The target is a SnoaL-like domain-containing protein from Rhodoplanes.

Target sequence: MVAEPNGGGGRDRGALLQVLTALEVDYWHEVDLHHGREGHGFYVPDGLFVIGDTRMEGRDAVRGFYAWREARGARTARHVVTNFRIDRAGEDEATLRCILLLYAADGEPVLPSLPAIMIADVTSDCVRQDGRWLYRSHVLTPVFMGGVAPTIPPAAEP

Starting minibinder: MKRKLELKELFKKMGLPDMYASLSPKSIADMEEALEELDEKIPGMPYEERERKGKGLIIAMFV

The two are predicted to dock like this:
């Protein structure tokens, strides 16, 4: 393996990482603090949002999902994204990967501190269009789904 | 008579019975309503595929 010159390649990859990280962080900020009302605008017109086996195809489906989510009533969520890495990069295409920790409960803050209800791998297939990076596909793959922590009494009944 | 999707059973099959038990009554009612609507809209679909879609709906409702 021949080491690449430090600086040029690193700066290009670092600048791309910063921009794509901002896209992902801004998306979950929209979901967490603005009910996801503008979340569809983070996608290309035929973009794909996938949560496990649930697919939202196109901006209208994404808009409908978040409208449905908001209509269910008050829910507080925080999508904490971290461990960002670029998996693949081209001139106008890139894949960003990260880990998502989802904390959520019904009601308004301040709420009890509970374990994350989901930890997911996120794969963000991004394209650059008109100077903007957008999701072509945005895939959440659950890795852990939370049960009740041992200090929180279960109400399970057979 | 088609086998119906049941919320508690889906959580159990997902390995999350404690998560189901921790849901508020409102969340349970909302999820049950959504699950019934899904199940009634796809009556010709095999149970295994309806089950898969039901599990997906549950996961999506947390996002």
């Amino acid at each position: 393996m021949v080491a690449e010159p430090n600086g040029g390649g690193g700066r290009d990859r670092g600048a791309l990482l910063q921009v794509l990280t901002a896209l992902e962080v801004d998306y979950w900020h929209e979901v967490d603090l603005h009910h996801g009302r503008e979340g569809h605008g983070f996608y290309v017109p035929d973009g794909l949002f996938v949560i496990g086996d649930t697919r939202m195809e196109g901006r209208d489906a994404v808009r409908g999902f978040y409208a449905w989510r908001e209509a269910r009533g008050a829910r507080t969520a925080r999508h904490v994204v971290t461990n960002f890495r670029i998996d693949r990069a081209g001139e106008d295409e890139a894949t960003l990967r990260c880990i998502l920790l989802l904390y959520a409960a019904d009601g308004e803050p301040v709420l009890p501190s509970l374990p994350a209800i989901m930890i997911a791998d996120v794969t963000s297939d991004c394209v650059r269009q008109d100077g903007r990076w957008l999701y072509r596909s945005h895939v959440l793959t659950p890795v852990f789904m939370g049960g009740v922590a041992p200090t929180i009494p279960p109400a399970a009944e057979p | 008579m088609k086998r119906k999707l049941e919320l508690k059973e889906l959580f159990k099959k997902m390995g999350l019975p404690d998560m189901y038990a921790s849901l508020s009554p409102k969340s349970i009612a909302d999820m049950e309503e959504a699950l019934e609507e899904l199940d009634e809209k796809i009556p010709g679909m095999p149970y295994e595929e309806r089950e898969r879609k039901g599990k997906g709906l549950i996961i999506a409702m947390f996002v």

All structures and outcomes here are computed rather than measured, so every statement about binding is a prediction.

## Mutant 1

Problem: Binder Asp30 grazes target Arg72, and binder Arg52 rests against target Asp53. What happens when D30N and R52Q remove both charges?

Solution: Predicted affinity hardly moves, and the starting design remains the baseline. Asn30 hydrogen-bonds to the backbone of target Ile152 and meets Pro153 and Pro154. Reduced contact with target Asp53 and Trp68 may offset those gains.

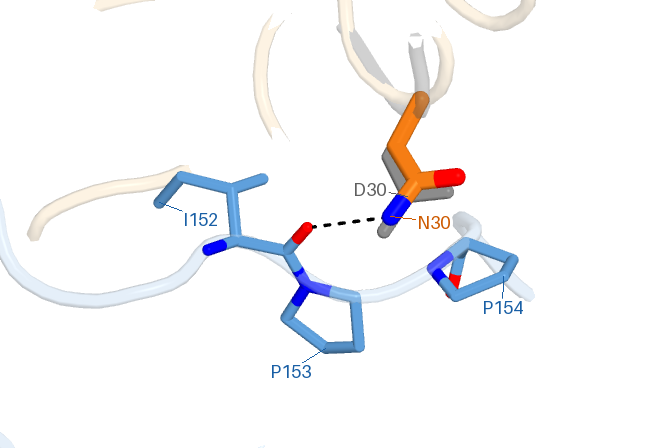
D30N near target Ile152, Pro153 and Pro154, with the old binder laid onto the new pose (old side chain gray, new orange, target residues blue). Here and below, any dashes link polar atoms that lie close in one sampled model; the text follows the consensus of the predictions, so the two can differ.

## Mutant 2

Problem: Binder Phe62 lies against target Ile117 and Met145, while binder Asp30 brushes target Arg72. How do D30Q and F62Q fare?

Solution: The modelled interface improves, making this the baseline. Gln30 lies against target Trp68 and Arg72 and hydrogen-bonds to their backbone. Gln62 bonds to target Arg75 through both backbone and side chain. These polar contacts seem to outweigh the lost aromatic packing, though neither mutation can be credited alone.

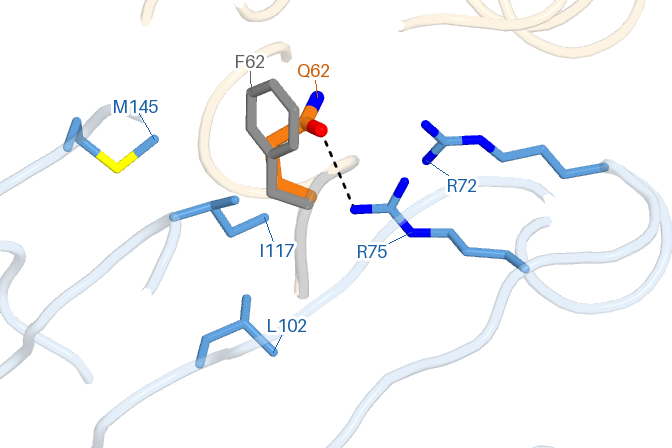
F62Q among target Arg72, Arg75, Leu102, Ile117 and Met145.

## Mutant 3

Problem: Ser27, in the binder's third helix, hydrogen-bonds to target Arg72 and Asp106. What does S27K do?

Solution: Predicted affinity falls sharply, and the binder cannot be placed reliably. Lysine could in principle pair with Asp106, but it is probably too long here and may be repelled by Arg72.

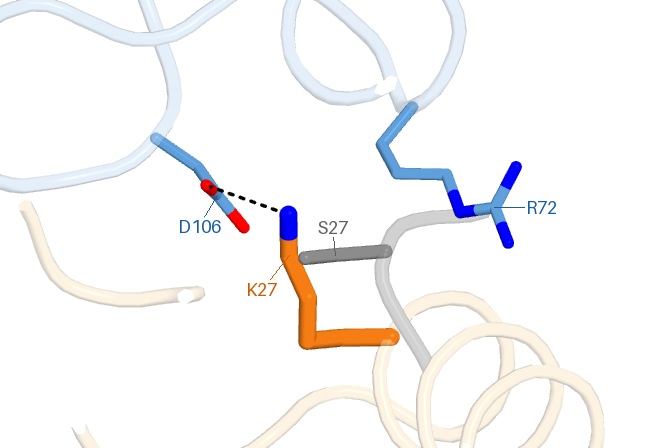
S27K beside target Arg72 and Asp106.

## Mutant 4

Problem: Binder Ser27 links target Arg72 and Asp106, and binder Ala60 sits against target Ile51 and Thr54. What follows from S27R with A60W?

Solution: The pair is computed to be strongly unfavorable, with no dependable pose. Arginine may share lysine's difficulty, and tryptophan may overfill alanine's space. Either could be responsible.

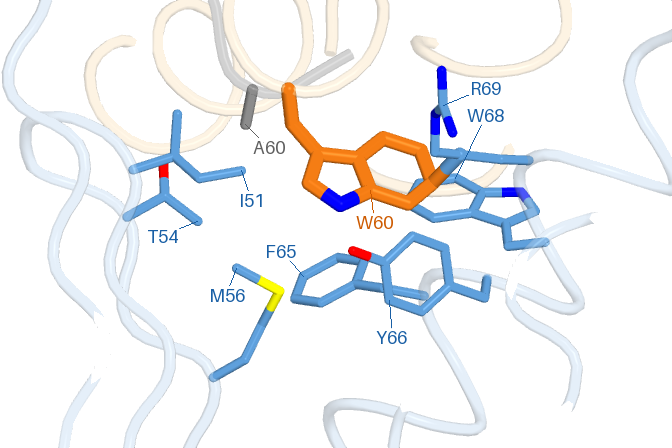
A60W among target residues including Ile51, Thr54, Phe65 and Trp68.

## Mutant 5

Problem: Binder Ser24, in a loop, and Ser27 both hydrogen-bond to target Asp106, with Ser27 also reaching target Arg72. What is the effect of S24T and S27Q?

Solution: The predicted effect is negative. Thr24 only skims Asp106, while Gln27 keeps its bond to Asp106 but loses Arg72. Both replacements are polar, so the site probably depends on serine's compact shape too.

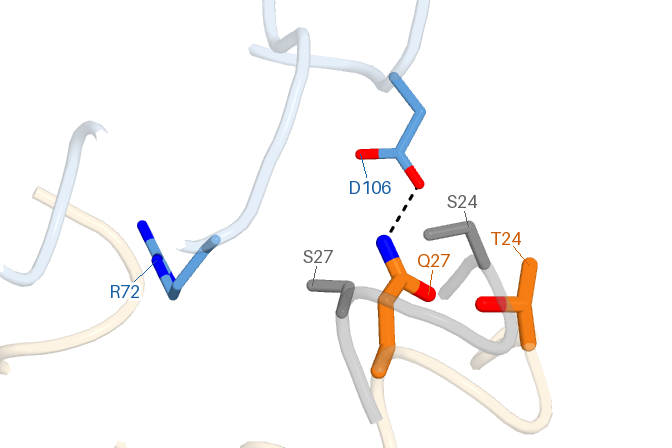
S24T and S27Q with target Arg72 and Asp106.

## Mutant 6

Problem: Binder Gln30 engages target Trp68 and Arg72, and binder Ile59 leans on target Pro142 and Met145. Where do Q30G and I59L lead?

Solution: The modelled interface deteriorates. Leu59 keeps both partners and adds target Met118, but Gly30 scarcely reaches Trp68, and binder Ser24 loses part of its hold on target Asp106. Glycine is the likelier cause, since it removes packing and tends to destabilize helices, but it is not tested alone.

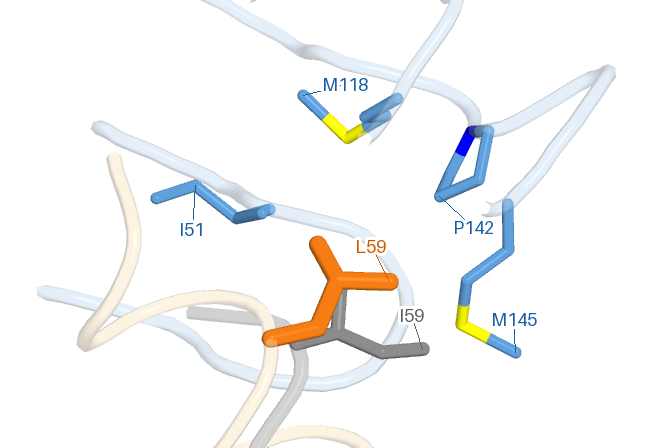
I59L near target Ile51, Met118, Pro142 and Met145.

## Mutant 7

Problem: Binder Ser22 grazes target Asp106. The binder's terminal Val63 nestles against target Trp28, Ile51 and Leu140, its backbone bonding to Arg69 and His79. What comes of S22G and V63A?

Solution: Predicted affinity falls, and the pose becomes uncertain. Alanine probably underfills valine's hydrophobic pocket, and glycine may also loosen the binder's second helix.

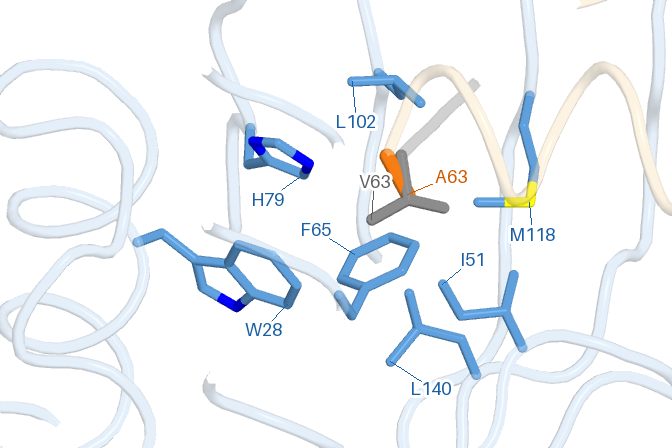
V63A among target residues including Trp28, Ile51, His79 and Leu140.

## Mutant 8

Problem: Binder Ala60 touches target Ile51 and Thr54, and binder Gln62 bonds to target Arg75. How do A60I and Q62L compare with the baseline?

Solution: They are computed to be unfavorable. Ile60 adds target Trp68 and Leu62 reaches target Ile117, but the side-chain bond to Arg75 disappears, as does binder Ser27's bond to target Arg72. The extra hydrophobic contact apparently fails to repay these losses.

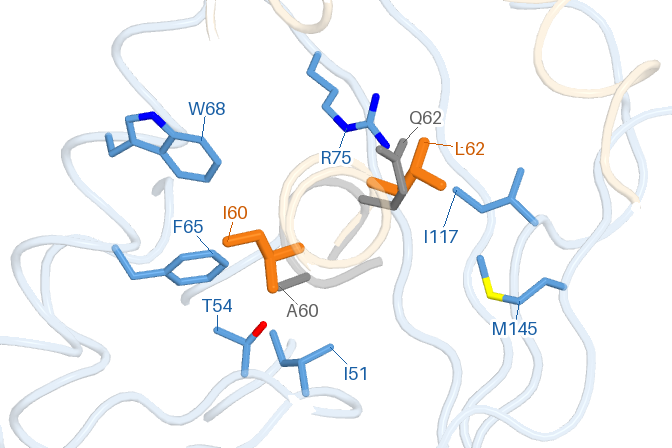
A60I and Q62L with target residues including Ile51, Trp68, Arg75 and Ile117.

## Mutant 9

Problem: Gly56, in the binder's fourth helix, makes a backbone hydrogen bond to target Thr54. What does G56S change?

Solution: Predicted affinity rises, and G56S joins the baseline. Ser56 keeps that bond, touches target Asp53, and adds hydrogen bonds to Thr54 and the target backbone at Ile51, Asp53 and Thr54. Its small hydroxyl seems well placed to satisfy polar groups that glycine cannot reach.

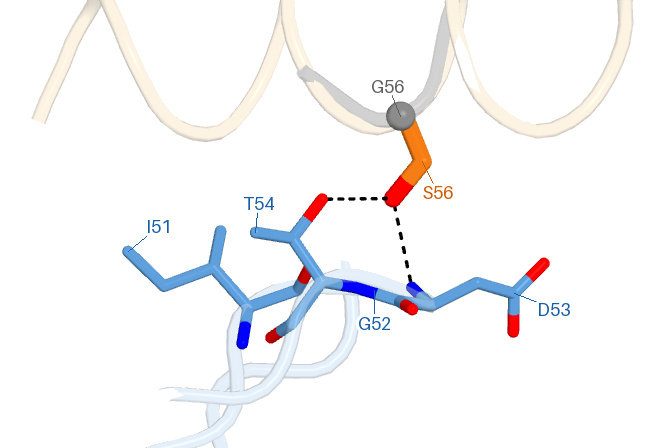
G56S beside target Ile51, Gly52, Asp53 and Thr54.

## Mutant 10

Problem: Binder Ser24 holds target Asp106 through backbone and side chain, while binder Leu57 has slight contact with target Thr54. What do S24Y and L57Q bring?

Solution: The predicted effect is strongly negative, and no trustworthy pose emerges. Tyrosine probably cannot reproduce serine's close fit against Asp106, although Gln57 may contribute too.

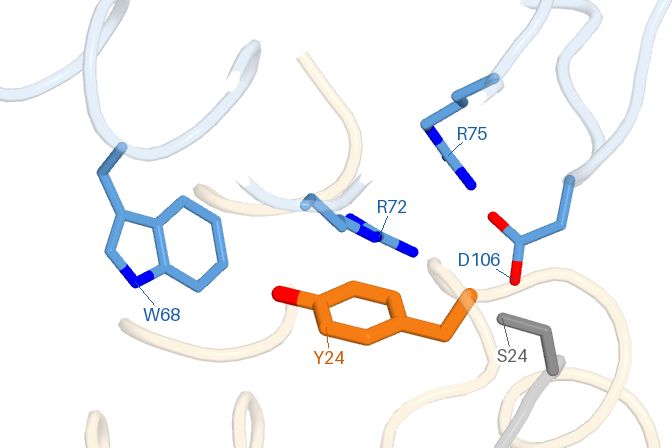
S24Y laid onto the earlier design's pose, near target Trp68, Arg72, Arg75 and Asp106.

## Mutant 11

Problem: Binder Gln30 lies against target Trp68 and Arg72 and bonds to their backbone, whereas binder Lys53 has no lasting target contact. How do Q30A and K53L turn out?

Solution: The pair is computed to be favorable, and both enter the baseline. Ala30 keeps the packing without the bonds, Leu53 just brushes target Asp53, and binder Val63 trades packing against target Leu140 for His79. Gln30's bonds thus look dispensable. Alanine's preference for helices may help, but the contacts do not clearly explain the gain or assign it to either mutation.

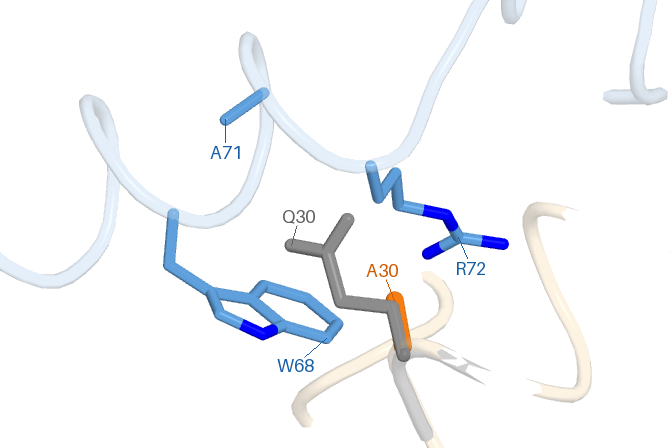
Q30A next to target Trp68, Ala71 and Arg72.

## Mutant 12

Problem: Binder Ser22 skims target Asp106, and binder Glu36 has no regular target partner. What results from S22A and E36A?

Solution: The predicted effect is neutral, so the baseline stands. Neither alanine adds a contact, suggesting that these side chains contribute little to the interface.

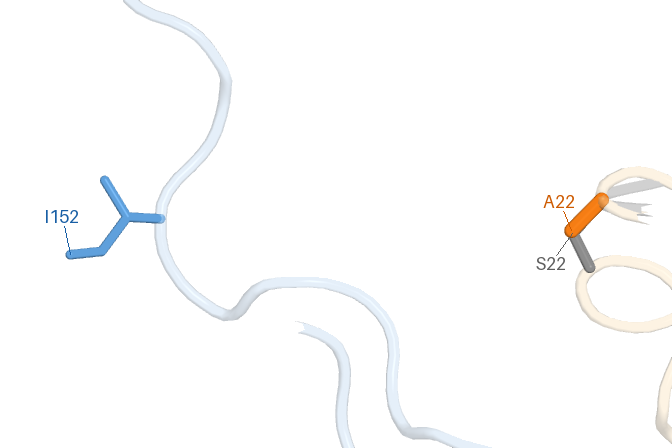
S22A with target Ile152.

## Mutant 13

Problem: Glu6, in a loop near the binder's start, makes no persistent target contact. What does shortening it with E6D do?

Solution: Predicted affinity stays level, and the mutation is not kept. Asp6 also lacks a target partner and retains the charge, which likely explains the similarity.

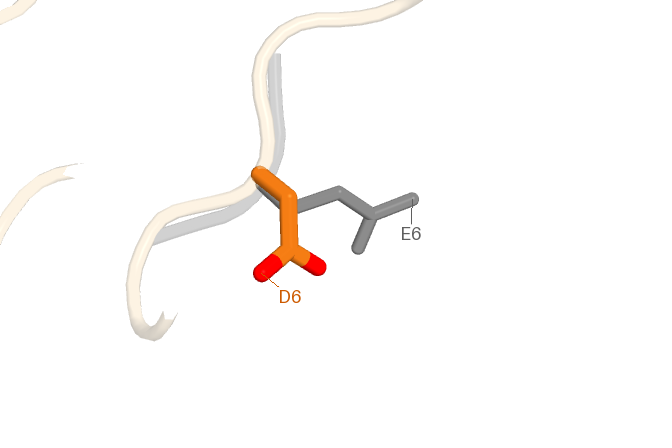
E6D, with no target residue close enough to draw.

## Mutant 14

Problem: Binder Ser56 bonds to target Ile51, Asp53 and Thr54, and binder Ile59 covers target Pro142 and Met145. How does the design respond to S56T and I59S?

Solution: The modelled interface deteriorates badly. Thr56 touches Asp53 but makes none of serine's hydrogen bonds, and Ser59 loses Pro142. Threonine's extra methyl may misalign the hydroxyl, while serine at 59 offers little hydrophobic surface. Their shares cannot be separated.

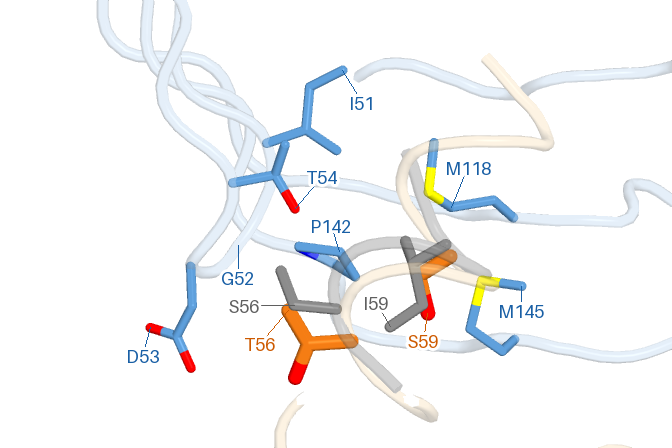
S56T and I59S with target residues including Asp53, Thr54, Pro142 and Met145.

## Mutant 15

Problem: Binder Gln62 bonds to target Arg75 through side chain and backbone. What does Q62I do on its own?

Solution: Predicted affinity falls steeply. Ile62 keeps the backbone bond and meets target Ile117 and Met145, but loses the side-chain bond. Binder Ser56 and Leu57 also lose bonds to target Ile51 and Thr54, respectively, so glutamine may help seat the whole helix.

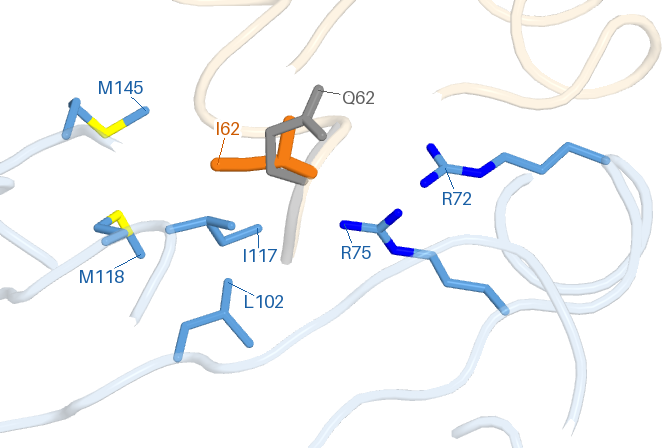
Q62I among target residues including Arg75, Ile117 and Met145.

## Mutant 16

Problem: Binder Ser27 bridges target Arg72 and Asp106, and binder Gln62 holds target Arg75. What if S27Q is combined with Q62F, which restores the original phenylalanine?

Solution: The combination is computed to be highly unfavorable. The pose shifts, Gln27 bonds only to Asp106, and binder Ser24 lets go of that residue. Phe62 touches target Ile117 but keeps only the backbone bond to Arg75. Disturbing both polar sites plausibly explains the large drop.

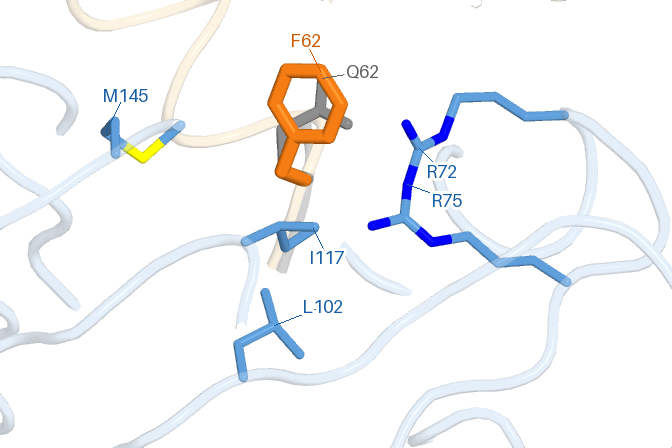
Q62F near target Arg72, Arg75, Leu102, Ile117 and Met145.

## Mutant 17

Problem: Binder Met19 rests on target Ile117, Met145 and Gly146, while binder Arg3 has no stable target contact. What do R3K and M19L produce?

Solution: Predicted affinity is essentially unchanged, and neither mutation is kept. Leu19 only grazes Ile117 and Gly146, while binder Val63 gains contact with target Phe65. Methionine's packing may be of modest value, or its loss may be compensated.

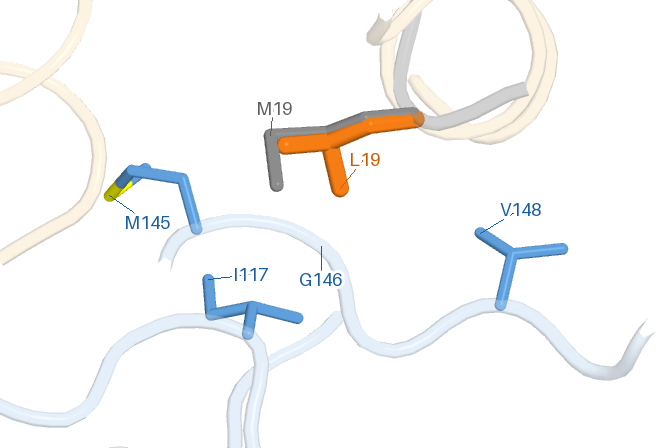
M19L beside target Ile117, Met145, Gly146 and Val148.

## What the predictions favor

The best design is mutant 11, which carries Q30A and K53L along with the earlier G56S and F62Q. Its predicted affinity is far above that of the start.

Final sequence: MKRKLELKELFKKMGLPDMYASLSPKSIAAMEEALEELDEKIPGMPYEERERLGKSLIIAMQV

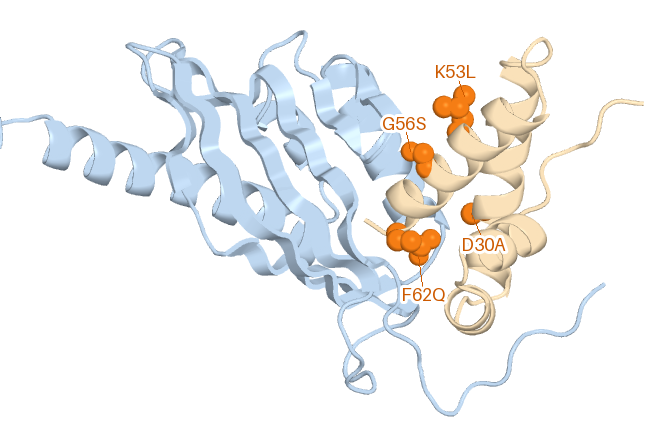
The final complex, with the target pale blue, the binder pale orange and the side chains that differ from the start as orange spheres.

The predictions favor closely fitting polar side chains on the binder: serines at 24 and 27 for target Asp106 and Arg72, serine at 56 for the target stretch from Ile51 to Thr54, and glutamine at 62 for target Arg75. Single mutations support the choices at 27, 56 and 62, while the rest are inferred from paired mutations and contacts.

Around these, they favor modest hydrophobic residues: binder Ala30 against target Trp68 and Arg72, Ile59 against target Pro142 and Met145, Ala60 against target Ile51 and Thr54, and Val63 in the target pocket of Trp28, Ile51 and His79. They argue against larger side chains at binder positions 24, 27, 56 and 60, against glycine at 30 or smaller residues at 59 and 63, and against trading Gln62's hydrogen bond for hydrophobic contact.